# Fitting a nanobody to the quinol monooxygenase YgiN

A surface that mixes hydrophobic and charged groups poses a chemical problem: a binder must cover the greasy parts without stripping water from charges it cannot pair. Our site, on the quinol monooxygenase YgiN from Actinomycetes, is such a surface. A helical stretch displays arginine and glutamate beside alanine, isoleucine and methionine, with strands nearby.

Target sequence: MTYGRLGRFTAQPGGRDELVAVLRRAAEAMHRDPGCLHYVVGTSQEPDAVWVWEAWTDKAAHDASLEPPEVRETIAAAMPLIAGMSDVAELDVVGGKGLPEEHA

Starting nanobody: EVQLAESGGGLVEPGGSLRLSCAASGRTSRIRIMGWGRQAPGKQRELVATITDRGTAFYVDSVKGRFTISRDNAKNTVYLQMNSLKPEDTAVYYCNALLKPDFNEDGWSWGQGTQVTVSS

Co-folded model of the target and the binder:
Amino acid sequence: MTYGRLGRFTAQPGGRDELVAVLRRAAEAMHRDPGCLHYVVGTSQEPDAVWVWEAWTDKAAHDASLEPPEVRETIAAAMPLIAGMSDVAELDVVGGKGLPEEHA
Amino acid sequence: EVQLAESGGGLVEPGGSLRLSCAASGRTSRIRIMGWGRQAPGKQRELVATITDRGTAFYVDSVKGRFTISRDNAKNTVYLQMNSLKPEDTAVYYCNALLKPDFNEDGWSWGQGTQVTVSS
């Protein structure tokens, strides 16, 4: 079952561009992860918010993607750039455009 | 599973230095990233420094060049050397450990905190 994550992260004041840069490097690395279907970083009119939409072949693929030491360094770099609370929704993806065809 | 115990807080004049320590106990083999956060009166808690299990450190701009995080994996201890302290550094400082590599609250462990006061 396709596993989705939608995160909204509030950057420290003045830190949104740096947080975006860190998360975009994470997104670039996902090109090499066959379990990652989508990893999209965005901003909105909310001045400090950064949004990340993710889709994975399953939750295990997502969890495994976090174990490499280089990914841990990306996470550690992002953590101080995030102010206070972050909201992450986990999703059972029920369908949509841009998803792989149903499993045979 | 993981308990974090901070020490080293105190009262110091502007320009002074303090060294914070945090000893981790319990299921410490699950700790991936450690850090230091702080909470000033009336403000939300913020992380100011993090360090990976390989020793790579990251800082917020407000403390870069003044604070140094370090880690002794053999002792399961993380340190924060704070130099050139300013009144705006006044806060309760909390040791932090990330047990699950996501940002949900249940993957984080925090200590009880140690007070740092920078005042004449």

Every structure and binding change here is computed, and none is measured. Numbering is sequential along each chain and follows no antibody scheme.

At the start, the nanobody's second binding loop, CDR2, lies against the helical stretch, contacting target residues from Pro69 to Pro80. Ile33 of CDR1, Leu47 of the framework and Trp108 of CDR3 all meet target Met79, while Phe103 of CDR3 reaches target Phe9. All mutations are in the binder. Each design is built on, and compared with, the best so far, called the working design.

## Design 1: threonine 50 to histidine

The predicted effect of threonine 50 to histidine is unfavorable for binding. Thr50, in CDR2, hydrogen-bonds to the backbone of target Ala76 and nestles against that residue, Met79 and Pro80. The histidine variant cannot be placed reliably, so its contacts are unknown. Plausibly, a ring is too bulky for this space. Thr50 stays.

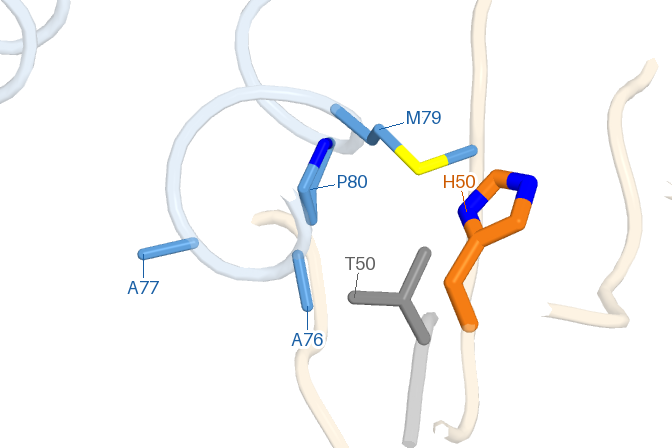
Threonine 50 to histidine near target Ala76, Met79 and Pro80, with the old side chain gray, the new one orange and target residues blue. Only one of the repeated predictions is pictured each time, with dashes for its possible hydrogen bonds; the text counts only contacts that most of the models share.

## Design 2: threonine 56 to leucine

The computed outcome of threonine 56 to leucine is a large loss in engagement of the target. Thr56, in CDR2, touches and hydrogen-bonds to target Glu73, whereas the variant yields no trustworthy complex. A branched hydrocarbon may be a poor neighbor for a carboxylate, which prefers water or polar partners. The mutation is dropped.

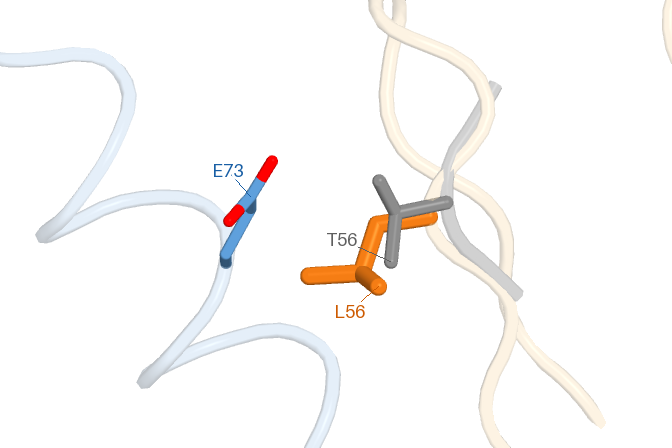
Threonine 56 to leucine beside target Glu73, with the variant overlaid on the earlier design's pose.

## Design 3: leucine 98 to asparagine

Once leucine 98 is changed to asparagine, binding is expected to increase greatly. Leu98, in CDR3, only grazes target Ile75 and Met79, while Asn98 settles against Met79.

Elsewhere, binder Leu47, Phe103 and Glu105 gain contacts with target Pro80, Thr74 and Gly84, respectively. Binder Arg32 loses its salt bridge to target Glu67, binder Pro101 leaves target Leu66, and binder Asp61 is no longer near the like charge of target Glu18. Such scattered changes suggest that asparagine lets the nanobody seat itself differently. This becomes the working design.

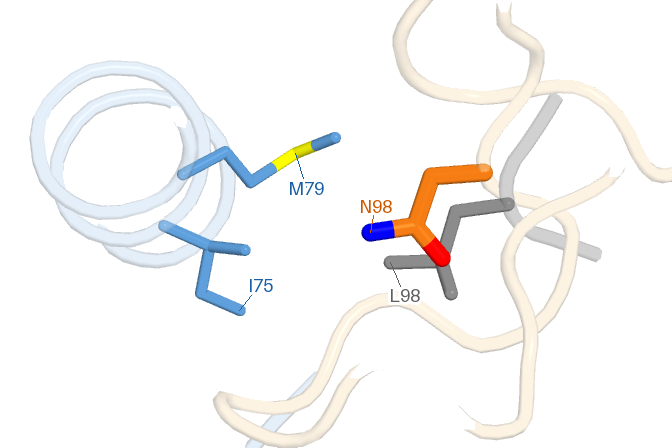
Leucine 98 to asparagine, with target Ile75 and Met79.

## Design 4: aspartate 53 to serine, phenylalanine 103 to tryptophan, glutamate 105 to glycine

Aspartate 53 to serine, phenylalanine 103 to tryptophan and glutamate 105 to glycine together give a severe predicted impairment. In the working design, Asp53 forms a salt bridge with target Arg72, and Phe103 occupies a largely hydrophobic pocket of target Phe9, Leu23, Ala26, Thr74, Ile75 and Ala78. Binder Glu105 hydrogen-bonds to target Met85 and Ser86.

The variant has no dependable placement. Lost polar bonds, a crowded pocket or a floppier loop could each contribute, and none of the mutations is kept.

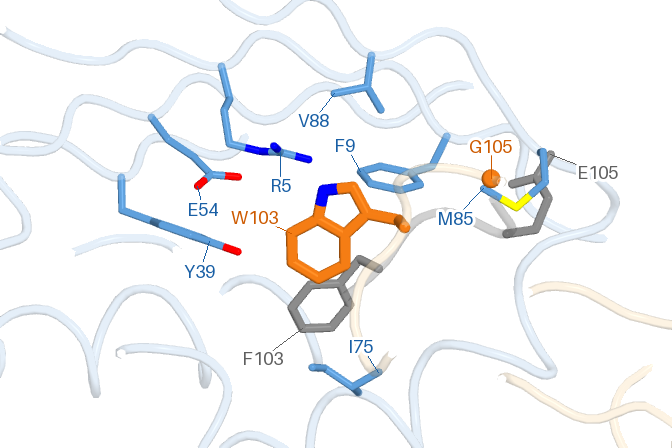
Phenylalanine 103 to tryptophan and glutamate 105 to glycine, with target residues including Phe9, Ile75 and Met85.

## Design 5: asparagine 104 to tyrosine

According to the prediction, the asparagine 104 to tyrosine variant binds better than the working design. Asn104, in CDR3, touches only target Val88. Tyrosine keeps that contact and spreads across target Arg5, Gly7, Phe9 and Ser86, so its broad ring probably helps by covering more surface. Binder Ile33 also picks up target Arg72. Tyr104 is carried forward.

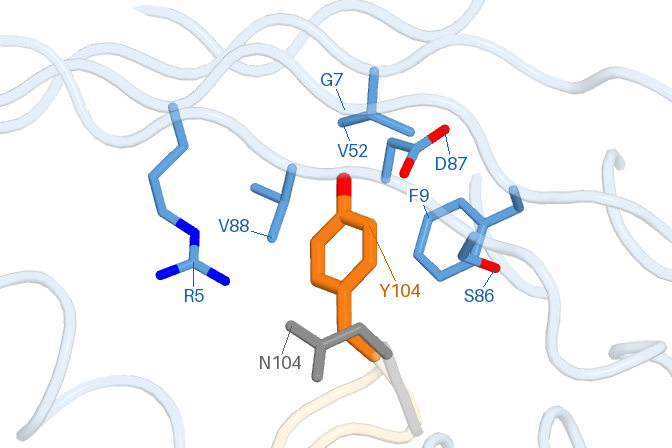
Asparagine 104 to tyrosine, with target residues including Arg5, Gly7, Phe9, Ser86 and Val88.

## Design 6: threonine 52 to serine, phenylalanine 58 to tryptophan, asparagine 96 to leucine

Relative to the working design, threonine 52 to serine, phenylalanine 58 to tryptophan and asparagine 96 to leucine are predicted to strongly disfavor complex formation. Binder Thr52 and Phe58 both rest on target Glu73, with the ring also covering target Ala76 and Ala77. Binder Asn96 scarcely reaches target Met79. Without a reliable structure for the variant, the contacts cannot explain the loss. All three mutations are discarded.

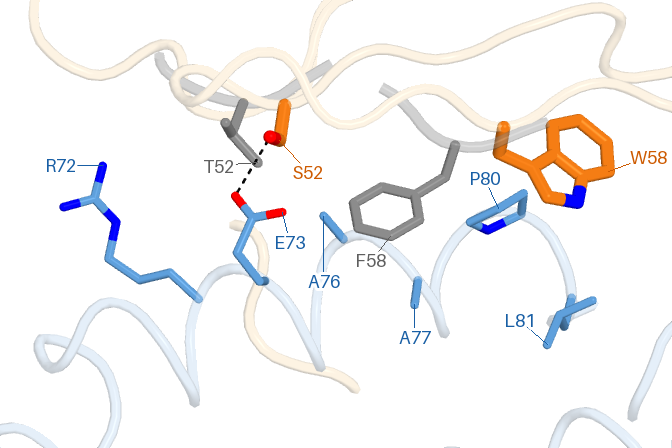
Phenylalanine 58 to tryptophan and threonine 52 to serine, with target residues including Glu73, Ala76 and Ala77.

## Design 7: phenylalanine 58 to tyrosine, phenylalanine 103 to leucine, tyrosine 104 to aspartate

The modelled effect of phenylalanine 58 to tyrosine, phenylalanine 103 to leucine and tyrosine 104 to aspartate is highly unfavorable for binding. The original rings cover the target's helical alanines, its pocket and its surface around Phe9 and Val88, respectively. Where the replacements sit is uncertain. A charge near those last two hydrophobic residues could be costly, but that mutation is not tested alone. The working design stands.

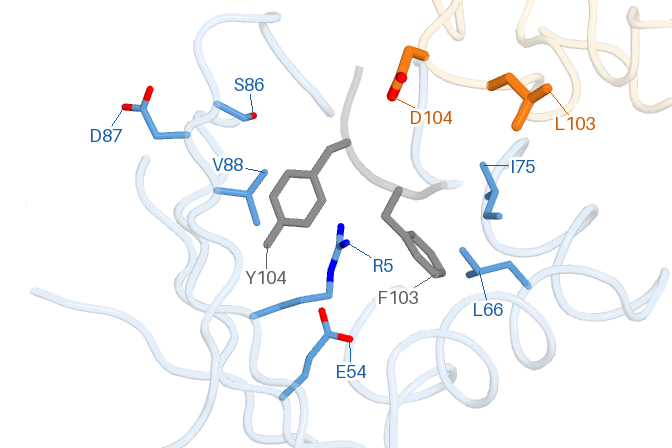
Phenylalanine 103 to leucine and tyrosine 104 to aspartate, overlaid on the earlier design's pose, with target residues including Arg5, Ile75 and Val88.

## Design 8: threonine 50 to tryptophan, phenylalanine 103 to leucine, tryptophan 108 to phenylalanine

The predicted outcome of threonine 50 to tryptophan, phenylalanine 103 to leucine and tryptophan 108 to phenylalanine is a large loss in engagement. The nanobody adopts a different pose. Its Trp50 meets target Met79 and Met85 but lacks threonine's bond to Ala76. Its Leu103 has no lasting target contact, and its residue 108 trades target Met79 and Ile82 for Gly84 and Met85.

Given design 1, bulk at position 50 is a reasonable suspect, though unproven. Nothing is carried forward.

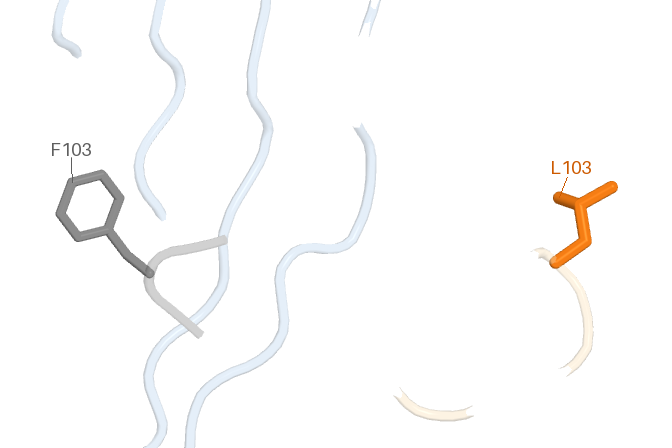
Phenylalanine 103 to leucine, with the old binder overlaid on the new pose and no target residue near enough to draw.

## Design 9: arginine 32 to proline, threonine 56 to lysine, phenylalanine 103 to methionine

With arginine 32 to proline, threonine 56 to lysine and phenylalanine 103 to methionine, binding is expected to increase. Pro32, in CDR1, keeps the contact with target Arg72 while removing a positive charge beside it. Binder Lys56 still touches target Glu73, without threonine's hydrogen bond. Binder Met103 stays in the pocket, giving up target Ala26 and Thr74 and gaining Ile82. Binder Asp102 loses target Leu66.

Reduced repulsion and methionine's flexible fit are both plausible benefits, but they cannot be separated here. All three mutations enter the working design.

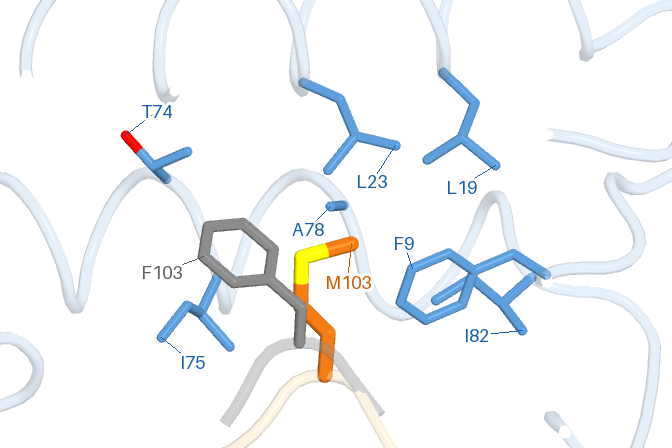
Phenylalanine 103 to methionine among target residues including Phe9, Leu23, Ile75, Ala78 and Ile82.

## Design 10: lysine 56 to threonine

Reverting lysine 56 to threonine is a probable wash for predicted binding. Threonine regains its hydrogen bond to target Glu73, to no clear advantage. That bond therefore seems dispensable, and the loss in design 2 more likely reflects leucine's shape or greasiness. Lys56 stays.

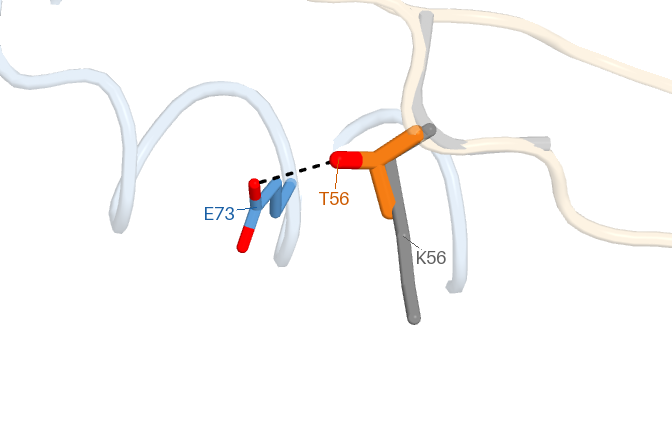
Lysine 56 to threonine beside target Glu73.

## Design 11: arginine 30 to glutamine, asparagine 98 to isoleucine, tyrosine 104 to valine

According to the prediction, the variant combining arginine 30 to glutamine, asparagine 98 to isoleucine and tyrosine 104 to valine binds worse. Gln30, in CDR1, removes a like charge near target Arg72 but finds no stable partner. Binder Ile98 still meets target Met79, and binder Val104 retains target Val88 while losing Gly7, Phe9 and Ser86. Binder Glu105 also loses its hydrogen bonds to target Ser86, although binder Lys100 and Asp102 gain target Leu66.

Thinner contact around the strands may be responsible, as may the return of a hydrocarbon at position 98. The set is dropped.

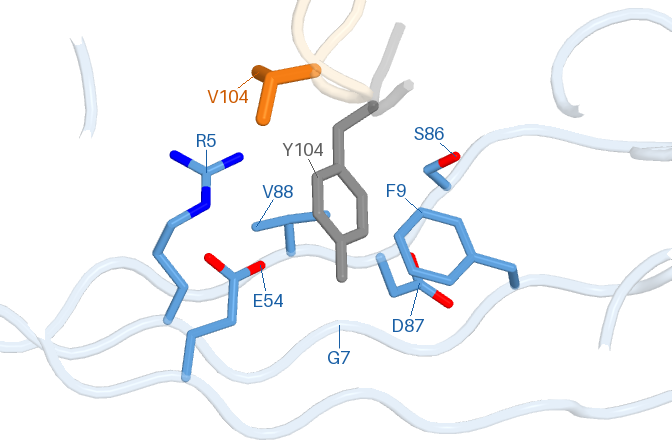
Tyrosine 104 to valine, with target residues including Gly7, Phe9, Ser86 and Val88.

## Design 12: arginine 54 to glutamine

Relative to the working design, arginine 54 to glutamine seems to leave modelled complex formation essentially unaffected. Either side chain leans from CDR2 onto target Pro69, a contact that presumably needs no charge. Arg54 is retained.

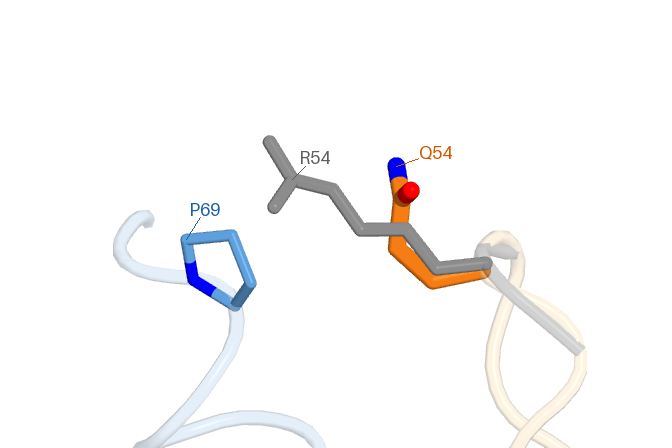
Arginine 54 to glutamine beside target Pro69.

## Design 13: tryptophan 108 to phenylalanine

The computed effect of tryptophan 108 to phenylalanine is about neutral for binding. Both rings contact target Met79, so the smaller one appears sufficient. Binder Met103 loses target Ile82, and binder Glu105 loses a hydrogen bond to target Ser86, at no evident cost. Trp108 stays.

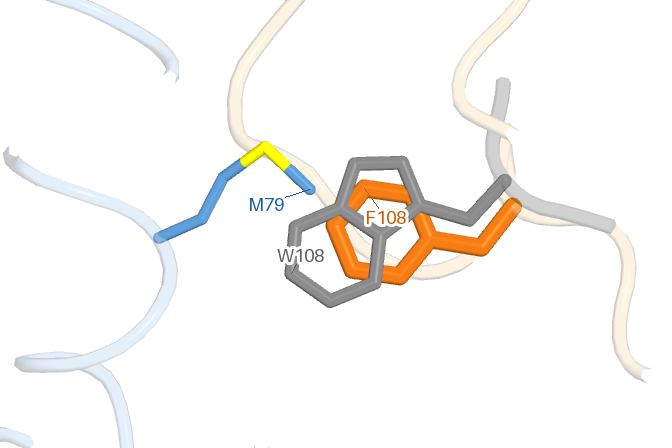
Tryptophan 108 to phenylalanine beside target Met79.

## Design 14: lysine 100 to isoleucine, tyrosine 104 to asparagine, glutamate 105 to proline

The predicted outcome of lysine 100 to isoleucine, tyrosine 104 to asparagine and glutamate 105 to proline is improved engagement. Within CDR3, residue 100 only brushes target Leu66 before and after. Asn104 gives up tyrosine's broad footprint and touches target Met85. Pro105 keeps target Gly84 and adds Ile82, but loses glutamate's contact and hydrogen bonds with Ser86. The salt bridge from binder Asp102 to target Arg5 also disappears.

The contacts alone do not explain the gain. Proline may stiffen the loop in a useful shape, one that no longer depends on tyrosine. All three mutations join the working design.

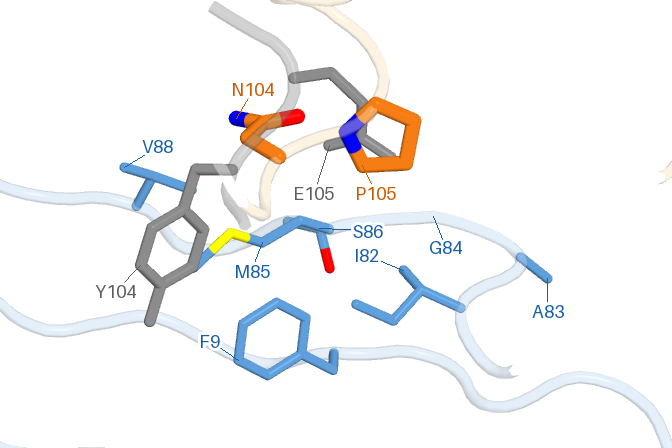
Tyrosine 104 to asparagine and glutamate 105 to proline, with target residues including Ile82, Gly84, Met85 and Ser86.

## Design 15: phenylalanine 58 to isoleucine

Once phenylalanine 58 is changed to isoleucine, binding is expected to stay roughly level. Isoleucine loses target Glu73 but still covers Ala76 and Ala77, suggesting that these alanines do not require an aromatic partner. Phe58 is kept.

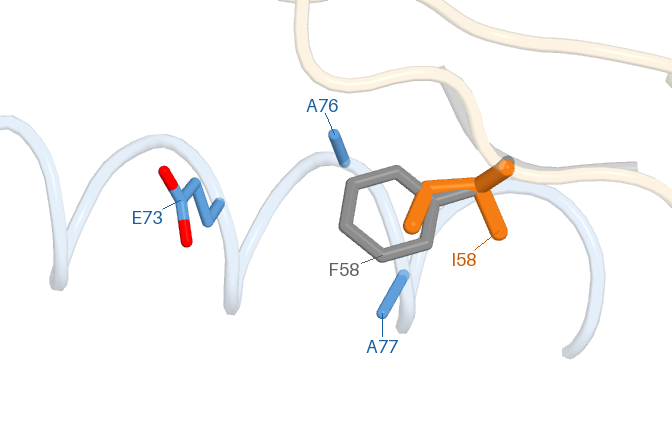
Phenylalanine 58 to isoleucine, with target Glu73, Ala76 and Ala77.

## Design 16: aspartate 53 to glutamate

Aspartate 53 to glutamate is predicted to be about a wash. The salt bridge from CDR2 to target Arg72 gives way to a glancing contact. Perhaps the pair contributes little overall, as often happens when water competes for both charges. Asp53 remains.

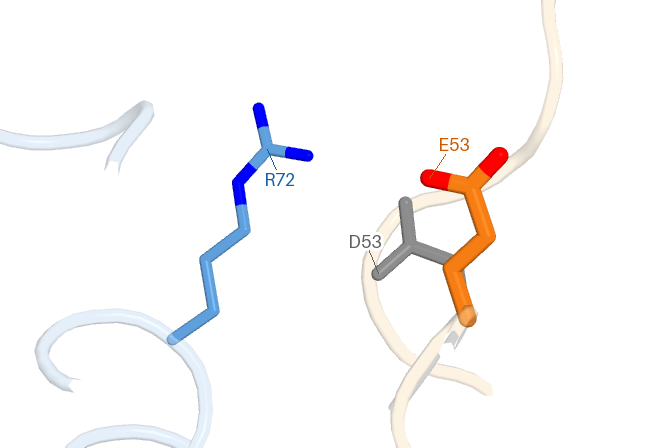
Aspartate 53 to glutamate beside target Arg72.

## Design 17: methionine 103 to leucine

According to the prediction, the methionine 103 to leucine variant binds much like the working design. Leucine keeps target Phe9 and Ile75 and exchanges Leu23 and Ala78 for Ile82. The pocket seems to accept either side chain, which cautions against blaming leucine alone for designs 7 and 8, although their backgrounds differ. Met103 stays.

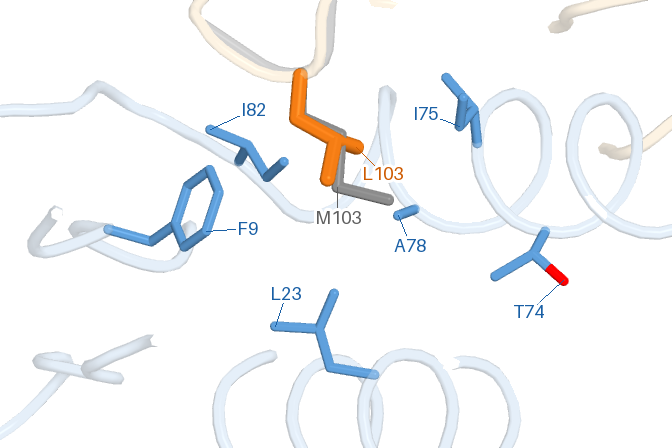
Methionine 103 to leucine among target Phe9, Leu23, Thr74, Ile75, Ala78 and Ile82.

## The resulting nanobody

Design 14 is the best overall, with a confidently modelled interface and far better predicted binding than the start. It carries arginine 32 to proline, threonine 56 to lysine, leucine 98 to asparagine, lysine 100 to isoleucine, phenylalanine 103 to methionine and glutamate 105 to proline. Position 104 is back to its original asparagine.

Final sequence: EVQLAESGGGLVEPGGSLRLSCAASGRTSRIPIMGWGRQAPGKQRELVATITDRGKAFYVDSVKGRFTISRDNAKNTVYLQMNSLKPEDTAVYYCNANLIPDMNPDGWSWGQGTQVTVSS

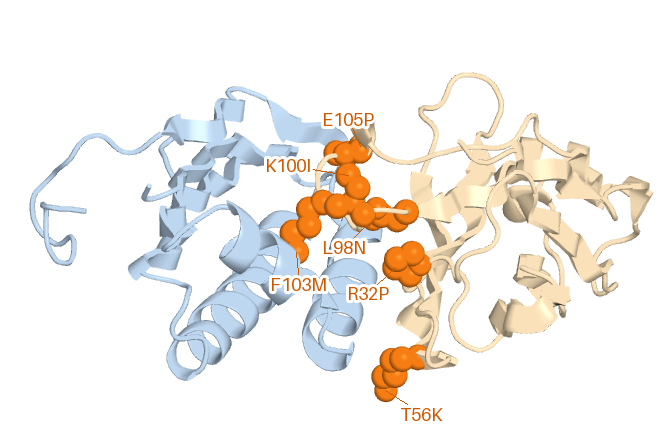
The whole final complex, with the target pale blue, the binder pale orange and side chains that differ from the start as orange spheres.

## What this target wants from a binder

The predictions favor a binder that surrounds target Met79, here with Ile33, Leu47, Thr50, Asn98 and an aromatic residue at 108. Small threonine suits position 50, where it bonds to the helix backbone. Asparagine in place of leucine at 98 gives the largest predicted gain traceable to one mutation.

They also favor a hydrophobic residue at binder position 103, methionine or leucine in the final setting, against target Phe9 and Ile75. The neighboring strands can be met by binder Tyr104 with Glu105 or, better, by Ile100, Asn104 and Pro105 as a set. Along the helix, binder position 58 accepts phenylalanine or isoleucine, and position 56 accepts threonine or lysine. Uncharged proline at 32 belongs to a favorable combination, while the salt bridge at 53 and the charge at 54 each appear optional.

The predictions argue against bulky rings at binder position 50 and leucine at 56, beside target Glu73. Tryptophan at 58 or 103 and aspartate or valine at 104 also deserve caution, though they appear only in unfavorable combinations and their individual effects remain unknown.